# Designing a minibinder for a PorT family protein

The target is a PorT family protein from a Bacteroidota bacterium.

Target sequence: MKTKTMILLAVLSISAFTTRAQIGAGIKGGFNFASLTGFNGDSRVGAHAGLFLHHTINNRWCFQPEVLYSGEGQRYFSDVEQRTLALDYVQIPLMIQYFPVKQLYFEFGPQLGILASAQDKGGGTNYNVKDDFAPTQVGLNIGVGVKATYSLGFYGRYNFGLTDVSRFDNIVDHSYVGQLGMSIRLK

Starting binder: DPEEEVEPAAAALVIATVVIAASIQKLQDDDGDDEEKRKRLKKIMKAAIKVFKKALKTLIKYIKNYDQ

Backbone model:
Amino acid sequence: MKTKTMILLAVLSISAFTTRAQIGAGIKGGFNFASLTGFNGDSRVGAHAGLFLHHTINNRWCFQPEVLYSGEGQRYFSDVEQRTLALDYVQIPLMIQYFPVKQLYFEFGPQLGILASAQDKGGGTNYNVKDDFAPTQVGLNIGVGVKATYSLGFYGRYNFGLTDVSRFDNIVDHSYVGQLGMSIRLK
Amino acid sequence: DPEEEVEPAAAALVIATVVIAASIQKLQDDDGDDEEKRKRLKKIMKAAIKVFKKALKTLIKYIKNYDQ
Repeated sequence: MKTKTMILLAVLSISAFTTRAQIGAGIKGGFNFASLTGFNGDSRVGAHAGLFLHHTINNRWCFQPEVLYSGEGQRYFSDVEQRTLALDYVQIPLMIQYFPVKQLYFEFGPQLGILASAQDKGGGTNYNVKDDFAPTQVGLNIGVGVKATYSLGFYGRYNFGLTDVSRFDNIVDHSYVGQLGMSIRLK
Repeated sequence: DPEEEVEPAAAALVIATVVIAASIQKLQDDDGDDEEKRKRLKKIMKAAIKVFKKALKTLIKYIKNYDQ
């Protein structure tokens, strides 16, 4: 079988799967309240936004893979100024959702993060520190959400970073991110 | 016609929320001396809050009518 034929079959299979009645797609986004272990200071207030697919397994269970751009990290105070360690990720949550009733869900799942940008900001200076941080991260999510309409939802989520985001010797930093946001299912 | 307004209003609500969050992120991250940049971000955030409020009013009106 030629490579072009395999690619076409894969694309047709994905398209047919996504047009089935049990697959939806949408956008979501909102606020982050992000922290790292090992820092004393305020959380970084950031943003997340992205796309999701929504697969209905049965009356109670759904699977929702996501791709989010997420502003995480930590605010901290140096000797002379307040600074922000801005760790921006492409996050890929793989969420399982349980609906005890149609309007309410609990969710949980693993998350793979890919570091997109790392900057140390403050006092009018901005330093690229991406080489100081791991290119990937693994975490777990738990959350709760409410469907206000068929398409519109509100959610709270908490991400527990399981891996060290720092590359420095003897420094272990795990990311913890609280999230509040809204979602709209377009299909 | 409230049903025709629901999907645009819900999308506007989500987009406005993201814009507000991104504006706050930038204002928090950039505490330097660039007052013109900070003024622009505050204007963007105020506009997004206005869109958020308008979209929310539309959705509340729809929800009230749905219960009837």

Every structure and every effect on binding described here is a computer prediction, not a measurement.

## The two helices and the target's strands

Round 1. Is the combination of I24M, F52K, L59G and I63E likely to strengthen binding? In helix 1, I24 rests on target F31. In helix 2, F52 sits against target M182, while L59 and I63 graze target L152 and A148.

Prediction: No, it probably weakens it a lot. M24 still meets target F31, but K52 only brushes target M182, E63 skims target T149, and G59 has no steady partner. Charges and a glycine likely make helix 2 a poor match for this largely greasy surface.

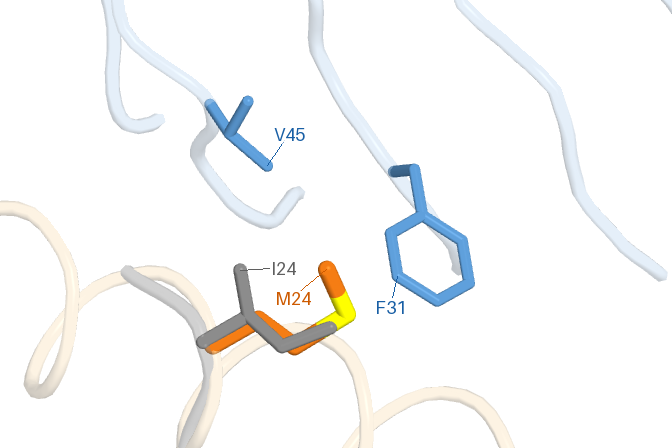
I24M near target F31 and V45, with the old side chain in gray, the new one in orange and target residues in blue. In every panel, a dashed line is a polar contact in that particular model; the discussion ignores those that don't recur across predictions.

Round 2. Real talk, are L13A, T17L, A21S and L56M bad news for predicted binding? L13 lies against target L152 and M182, T17 skims target G29, G30, F31 and M182, and A21 meets target F31 and A47. L56 has no steady partner.

Prediction: No, good news: binding rises, and this becomes the running best. A13 gives up most of its contact, but L17 settles onto target G30, F31, G181 and M182. S21 adds a hydrogen bond to the backbone of target G30, M56 reaches target F154, and L59 and I63 close on target L152 and A148. Glycines leave backbone exposed, so covering it with leucine and bonding to it with serine plausibly helps, though no mutation is tested alone.

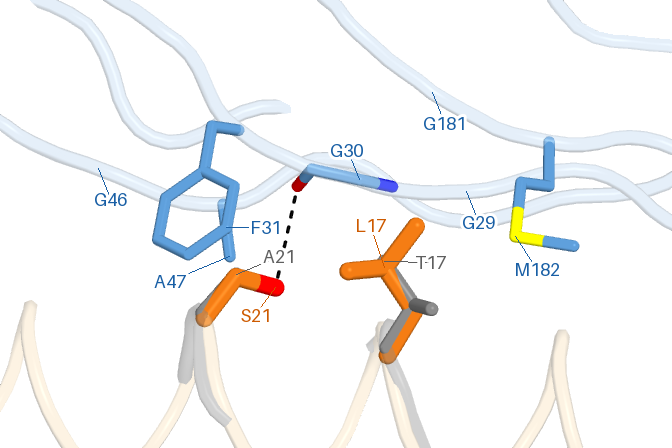
T17L and A21S beside target G30, F31, A47, G181 and M182.

Round 3. Should A11L, A22L, Q28G and M56E be avoided? A11 and A22 graze target I184 and A47. Q28 hydrogen bonds to the backbone of target V45 and leans on target R75, while M56 touches target F154.

Prediction: As a set, yes: binding drops sharply. The leucines gain contact, L11 with target I184 and L22 with target A47 and Y69, but the binder shifts. G28 loses the hydrogen bond and E56 leaves target F154, losses that probably outweigh the gains.

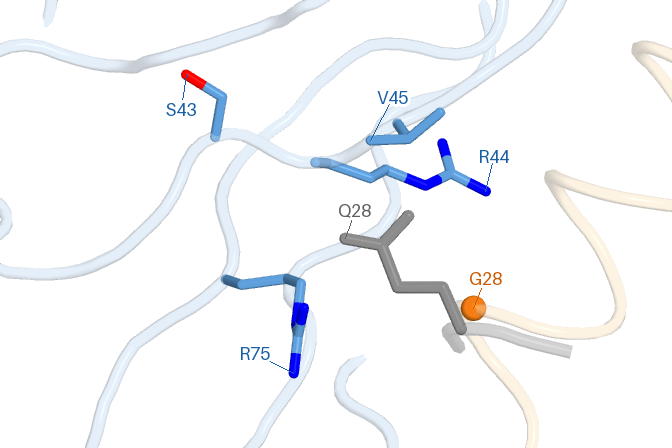
Q28G near target R44, V45 and R75.

## The loop and the helix faces

Round 4. Are A11L and D30N expected to make this a better binder? A11 lightly touches target I184, and D30, in the binder's loop, has no steady contact.

Prediction: No, it's about the same, so the round 2 design stays. L11 sits against target I184, while N30 only brushes target Q82, G122 and G123. The extra contact apparently adds little in this pairing.

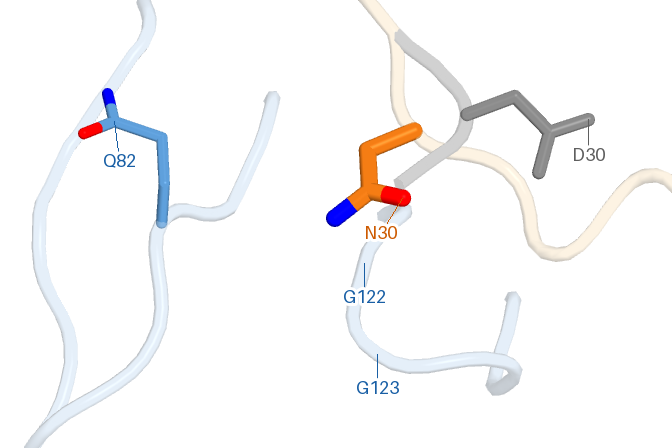
D30N near target Q82, G122 and G123.

Round 5. Is the binder predicted to bind better or worse after V14M, S21V, D29L and I63M? V14 nestles among target I27, K28, M182, S183 and I184, and S21 bonds to target G30. D29 forms salt bridges with target R44 and K121, and I63 meets target A148.

Prediction: Much worse, with no reliable placement on the target. Methionine may crowd the snug site at 14, while valine and leucine cannot supply the hydroxyl at 21 or the charge at 29.

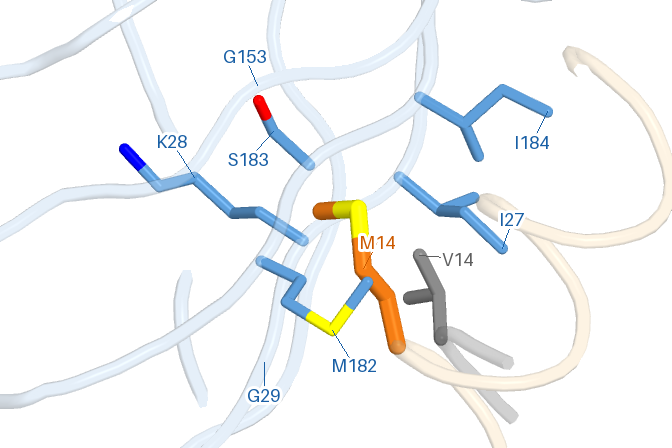
V14M laid onto the earlier design's pose, near target I27, K28, M182 and I184.

Round 6. Are I20M, F52L, L59K and Y62F likely to strengthen binding? I20 grazes target F31, while F52, L59 and Y62 rest on target M182, L152 and T149, respectively.

Prediction: No, they probably weaken it greatly. The binder shifts: L52 moves to target F154, K59 moves to target A148, and M20 has no steady partner. F62 keeps target T149. A smaller residue at 52 and a charge at 59 may unseat helix 2 from its hydrophobic patch.

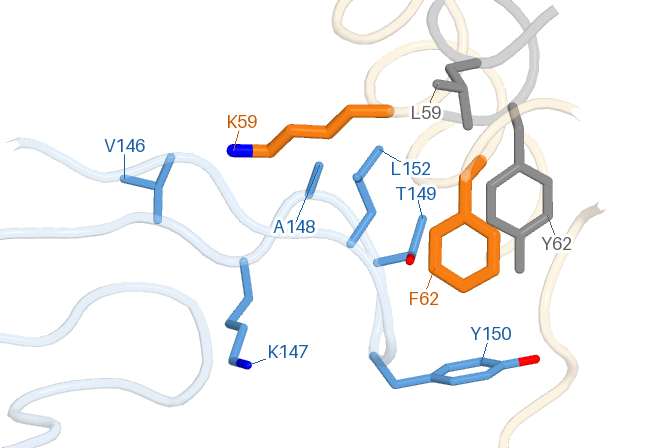
Y62F and L59K near target A148, T149 and L152.

Round 7. Do S21A, Q25E, L59I and I63L spell trouble for modelled binding? S21 and Q25 hydrogen bond to the backbone of target G30 and A47, respectively. L59 and I63 touch target L152 and A148.

Prediction: Yes, binding suffers badly. Both hydrogen bonds vanish. E25 gains a salt bridge with target R44 but sits near the like-charged target D88. I59 keeps its partner, while L63 loses its own. The new salt bridge seems poor compensation for the lost backbone bonds.

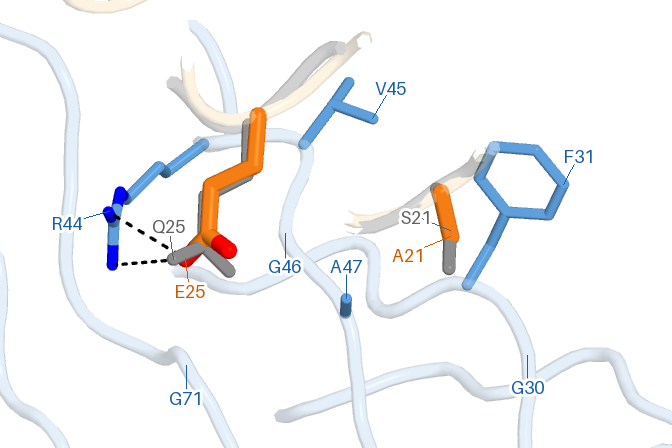
Q25E and S21A near target G30, F31, R44 and A47.

## The margins of the interface

Round 8. Should D33L and A55N be avoided? Neither D33 in the loop nor A55 in helix 2 touches the target steadily.

Prediction: Not necessarily; the pair is neutral and is not carried forward. L33 and N55 find no partners either, which probably explains why such different chemistry is tolerated.

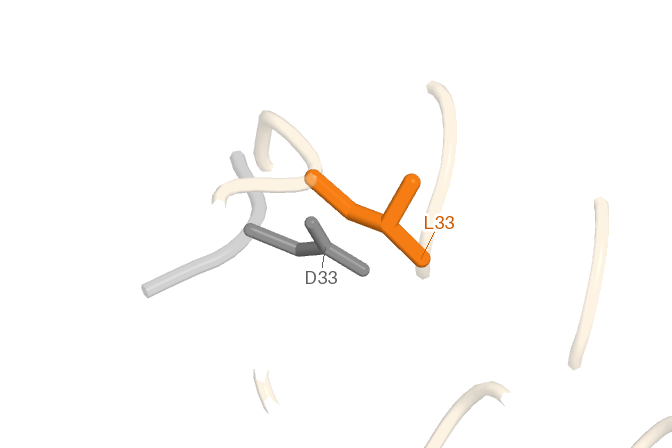
D33L, with no target residue close enough to be drawn.

Round 9. Are S23T and T58I predicted to make this a better binder? S23 in helix 1 and T58 in helix 2 both lack steady target contacts.

Prediction: No, a much worse one. The new side chains also stay clear of the target, so their contacts don't explain the drop. Elsewhere, A10 loses target I184, and V6 picks up target I184 and L186, hinting at an indirect effect on how helix 1 sits.

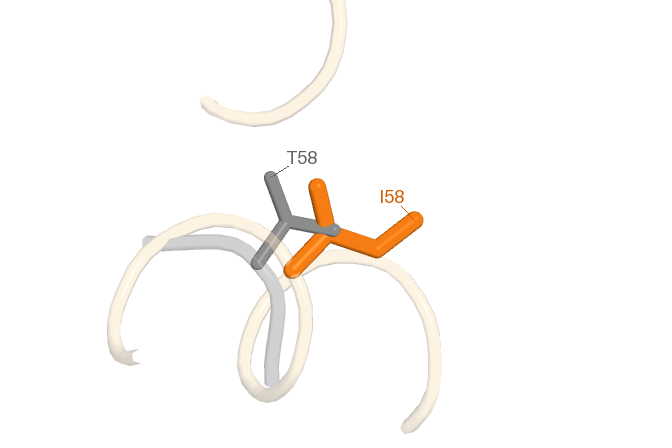
T58I, with no target residue close enough to be drawn.

Round 10. Would computed binding be better or worse after A10K, Q28K, G32R and Y62H? A10 tucks against target L152 and I184, and Q28 meets target V45 and R75. G32 skims target G123 and G124, and Y62 rests on target T149.

Prediction: Far worse, and the binder's position becomes uncertain. Lysine at 10 may be too long and too charged for its greasy site, and lysine at 28 could be repelled by target R75.

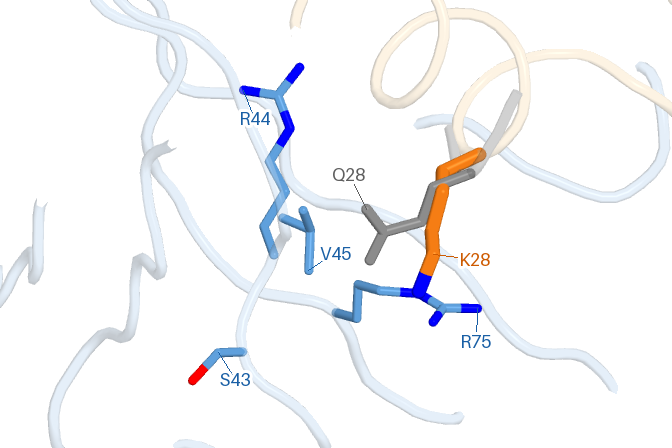
Q28K laid onto the earlier design's pose, near target R44, V45 and R75.

## Around the target's G30 and F31

Round 11. Are S21V and M56Y likely to strengthen binding? S21 bonds to target G30 and touches target F31 and A47. M56 lies against target F154.

Prediction: No, they probably weaken it severely, leaving no dependable bound arrangement. Valine's branched side chain cannot make serine's hydrogen bond, though the bulky tyrosine could also be responsible.

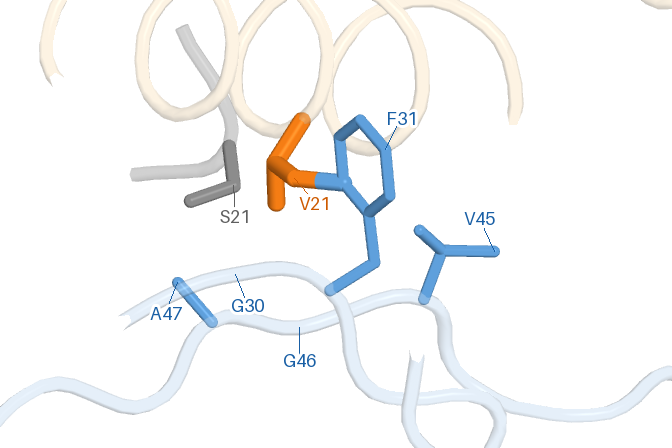
S21V beside target G30, F31 and A47.

Round 12. Real talk, are A11V, S21V, A22Y and F52Q bad news for predicted binding? A11 and A22 graze target I184 and A47, S21 bonds to target G30, and F52 covers target M182.

Prediction: Yes, binding falls steeply. V21 fits against target G30, F31 and A47 without the hydrogen bond, and L17 loses target F31. V11, Y22 and Q52 make only glancing contacts. Every replacement of S21 has come in a losing set, suggesting its hydroxyl matters, although other mutations always accompany it.

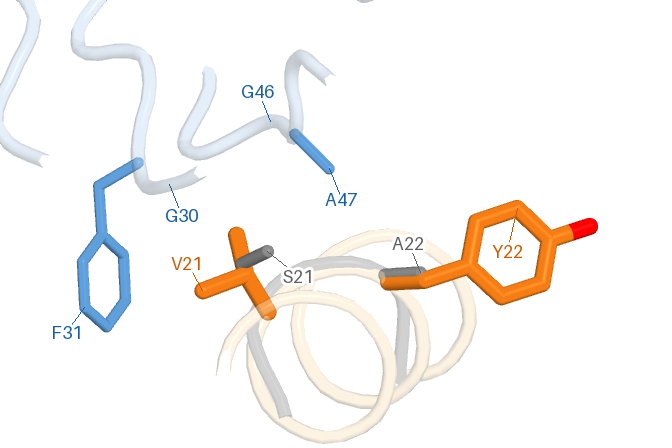
S21V and A22Y near target G30, F31 and A47.

Round 13. Should A11E, A22L, I24Q and F52W be avoided? A11 and A22 lightly touch target I184 and A47, I24 rests on target F31, and F52 on target M182.

Prediction: Not necessarily; they're neutral together, and the running best is unchanged. E11 reaches target I184 and L186, and L22 meets target A47 and Y69. Q24 and W52 keep their predecessors' partners. Positions 11 and 24 appear to accept polar side chains, and a large aromatic ring seems to suit 52.

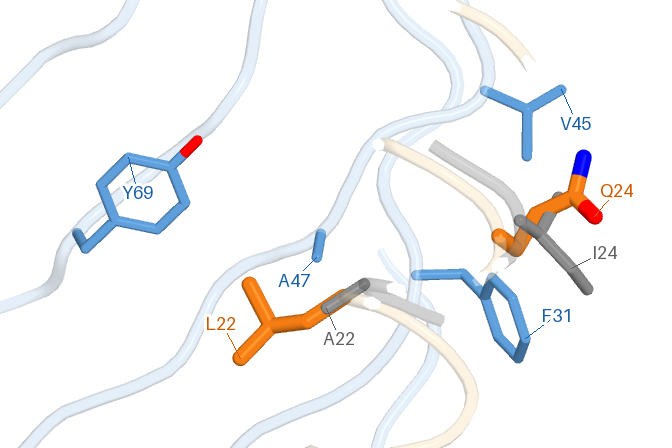
I24Q and A22L near target F31, A47 and Y69.

Round 14. Are L17I and Y62F expected to make this a better binder? L17 spans target G30, F31, G181 and M182, and Y62 touches target T149.

Prediction: No, a far worse one, with no clear docking position. Isoleucine branches closer to the backbone than leucine and may fit the flat glycine patch poorly. The loss of the tyrosine hydroxyl could matter too.

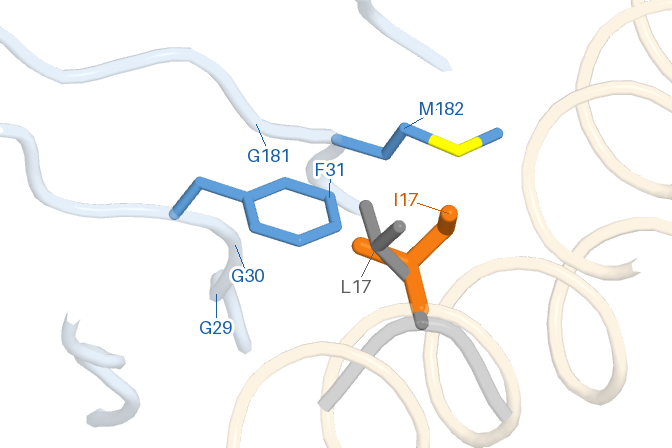
L17I near target G30, F31, G181 and M182.

Round 15. Would the binder be expected to bind better or worse after L17G and L59I? L17 covers the patch around target G30 and G181, and L59 meets target L152.

Prediction: Much worse, again without a trustworthy placement. Glycine would leave the patch uncovered and tends to loosen helices. With round 14, this suggests that 17 needs leucine's shape as well as its bulk, though L59I may contribute.

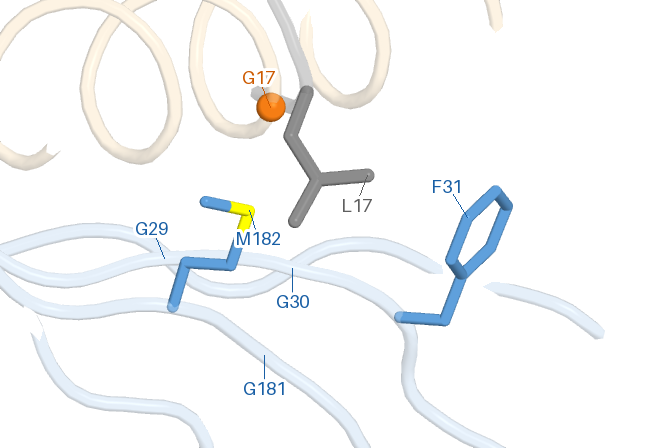
L17G laid onto the earlier design's pose, near target G30, F31, G181 and M182.

## Along helix 1 and into the loop

Round 16. Are A11L and D31P likely to strengthen binding? A11 grazes target I184, and the loop's D31 grazes target G123.

Prediction: Yes, likely, and this becomes the running best. L11 lies against target I184, and P31 brushes target Q82. Neighboring D30 now hydrogen bonds to the backbone of target G123 and G124. Since A11L was neutral alongside D30N, proline may be helping by stiffening the loop, but neither mutation is tested alone.

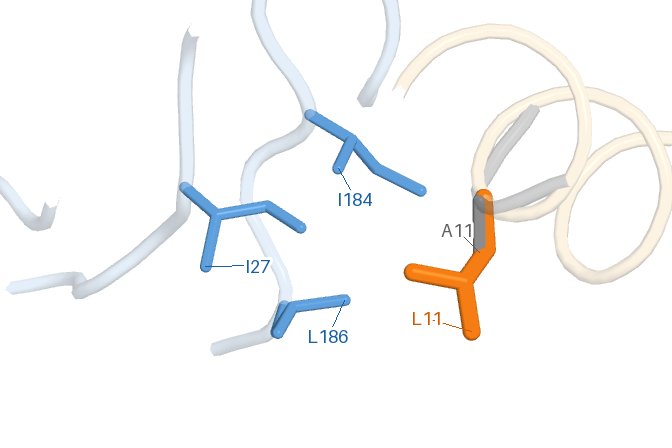
A11L beside target I27, I184 and L186.

Round 17. Are L11V, I24E, D29E and Y62F bad news for modelled binding? L11, I24 and Y62 touch target I184, F31 and T149, respectively. D29 pairs with target R44 and K121, and its backbone bonds to target T84.

Prediction: Yes, binding suffers heavily. V11 and E24 keep their partners, but F62 loses target T149. E29 retains the salt bridges without the bond to target T84, and D30 slips from target G122 and G123. The longer acid may displace the loop, so charge alone may not be enough.

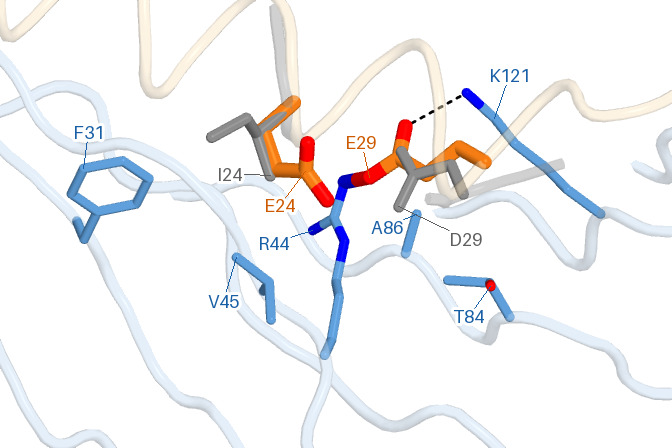
D29E and I24E near target F31, R44, T84 and K121.

Round 18. Should A13V, V18S, I24P and D29N be avoided? A13 skims target M182, V18 covers target G29 and A49, I24 meets target F31, and D29 pairs with target R44 and K121.

Prediction: Together, yes: binding drops sharply, and no convincing complex emerges. Proline probably disrupts helix 1, serine gives up hydrophobic cover, and asparagine removes the charge needed for salt bridges.

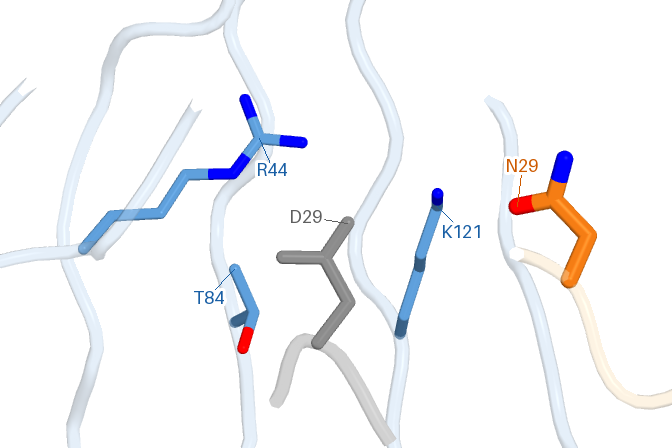
D29N laid onto the earlier design's pose, near target R44, T84 and K121.

## What this target wants from a binder

The best design overall comes from round 16 and carries A11L, L13A, T17L, A21S, D31P and L56M. It is predicted to bind far better than the starting binder, with a confidently modelled interface.

Final binder: DPEEEVEPAALAAVIALVVISASIQKLQDDPGDDEEKRKRLKKIMKAAIKVFKKAMKTLIKYIKNYDQ

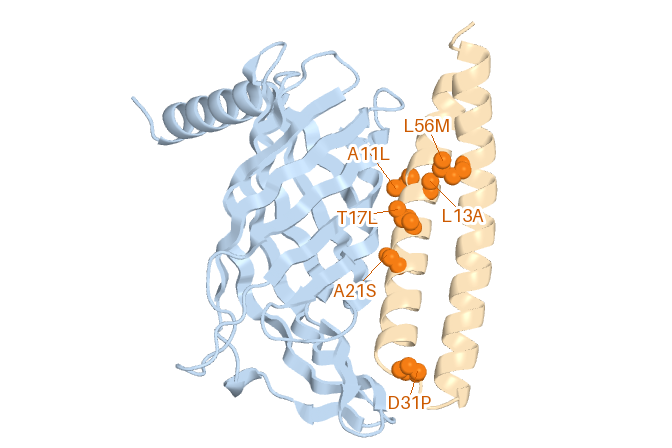
The final complex, with the target in pale blue, the binder in pale orange and side chains that differ from the start as orange spheres.

Because mutations came in groups, the preferences at single positions are inferences. On helix 1, the predictions favor a hydrophobic stripe of matched sizes: small A10 and V14 near target I184, leucine at 17 over target G30 and G181, and V18 over target G29 and A49. Leucine suits 11, though that position and 24 are more permissive.

Toward the loop, they favor precise polar contacts. S21 and Q25 bond to the target's backbone, Q28 sits at target V45, and a short acid at 29 pairs with target R44 and K121. D30, followed by P31, meets the target's glycine-rich turn.

On helix 2, they favor a large aromatic at 52 against target M182, methionine at 56 against target F154, and L59, Y62 and I63 along target L152, T149 and A148.

The predictions argue against charges at 10 or on helix 2's contact face, glycine or proline at helical contact positions, and the loss of backbone hydrogen bonds. Even conservative swaps such as L17I, D29E and Y62F appear only in sets predicted to bind much more weakly.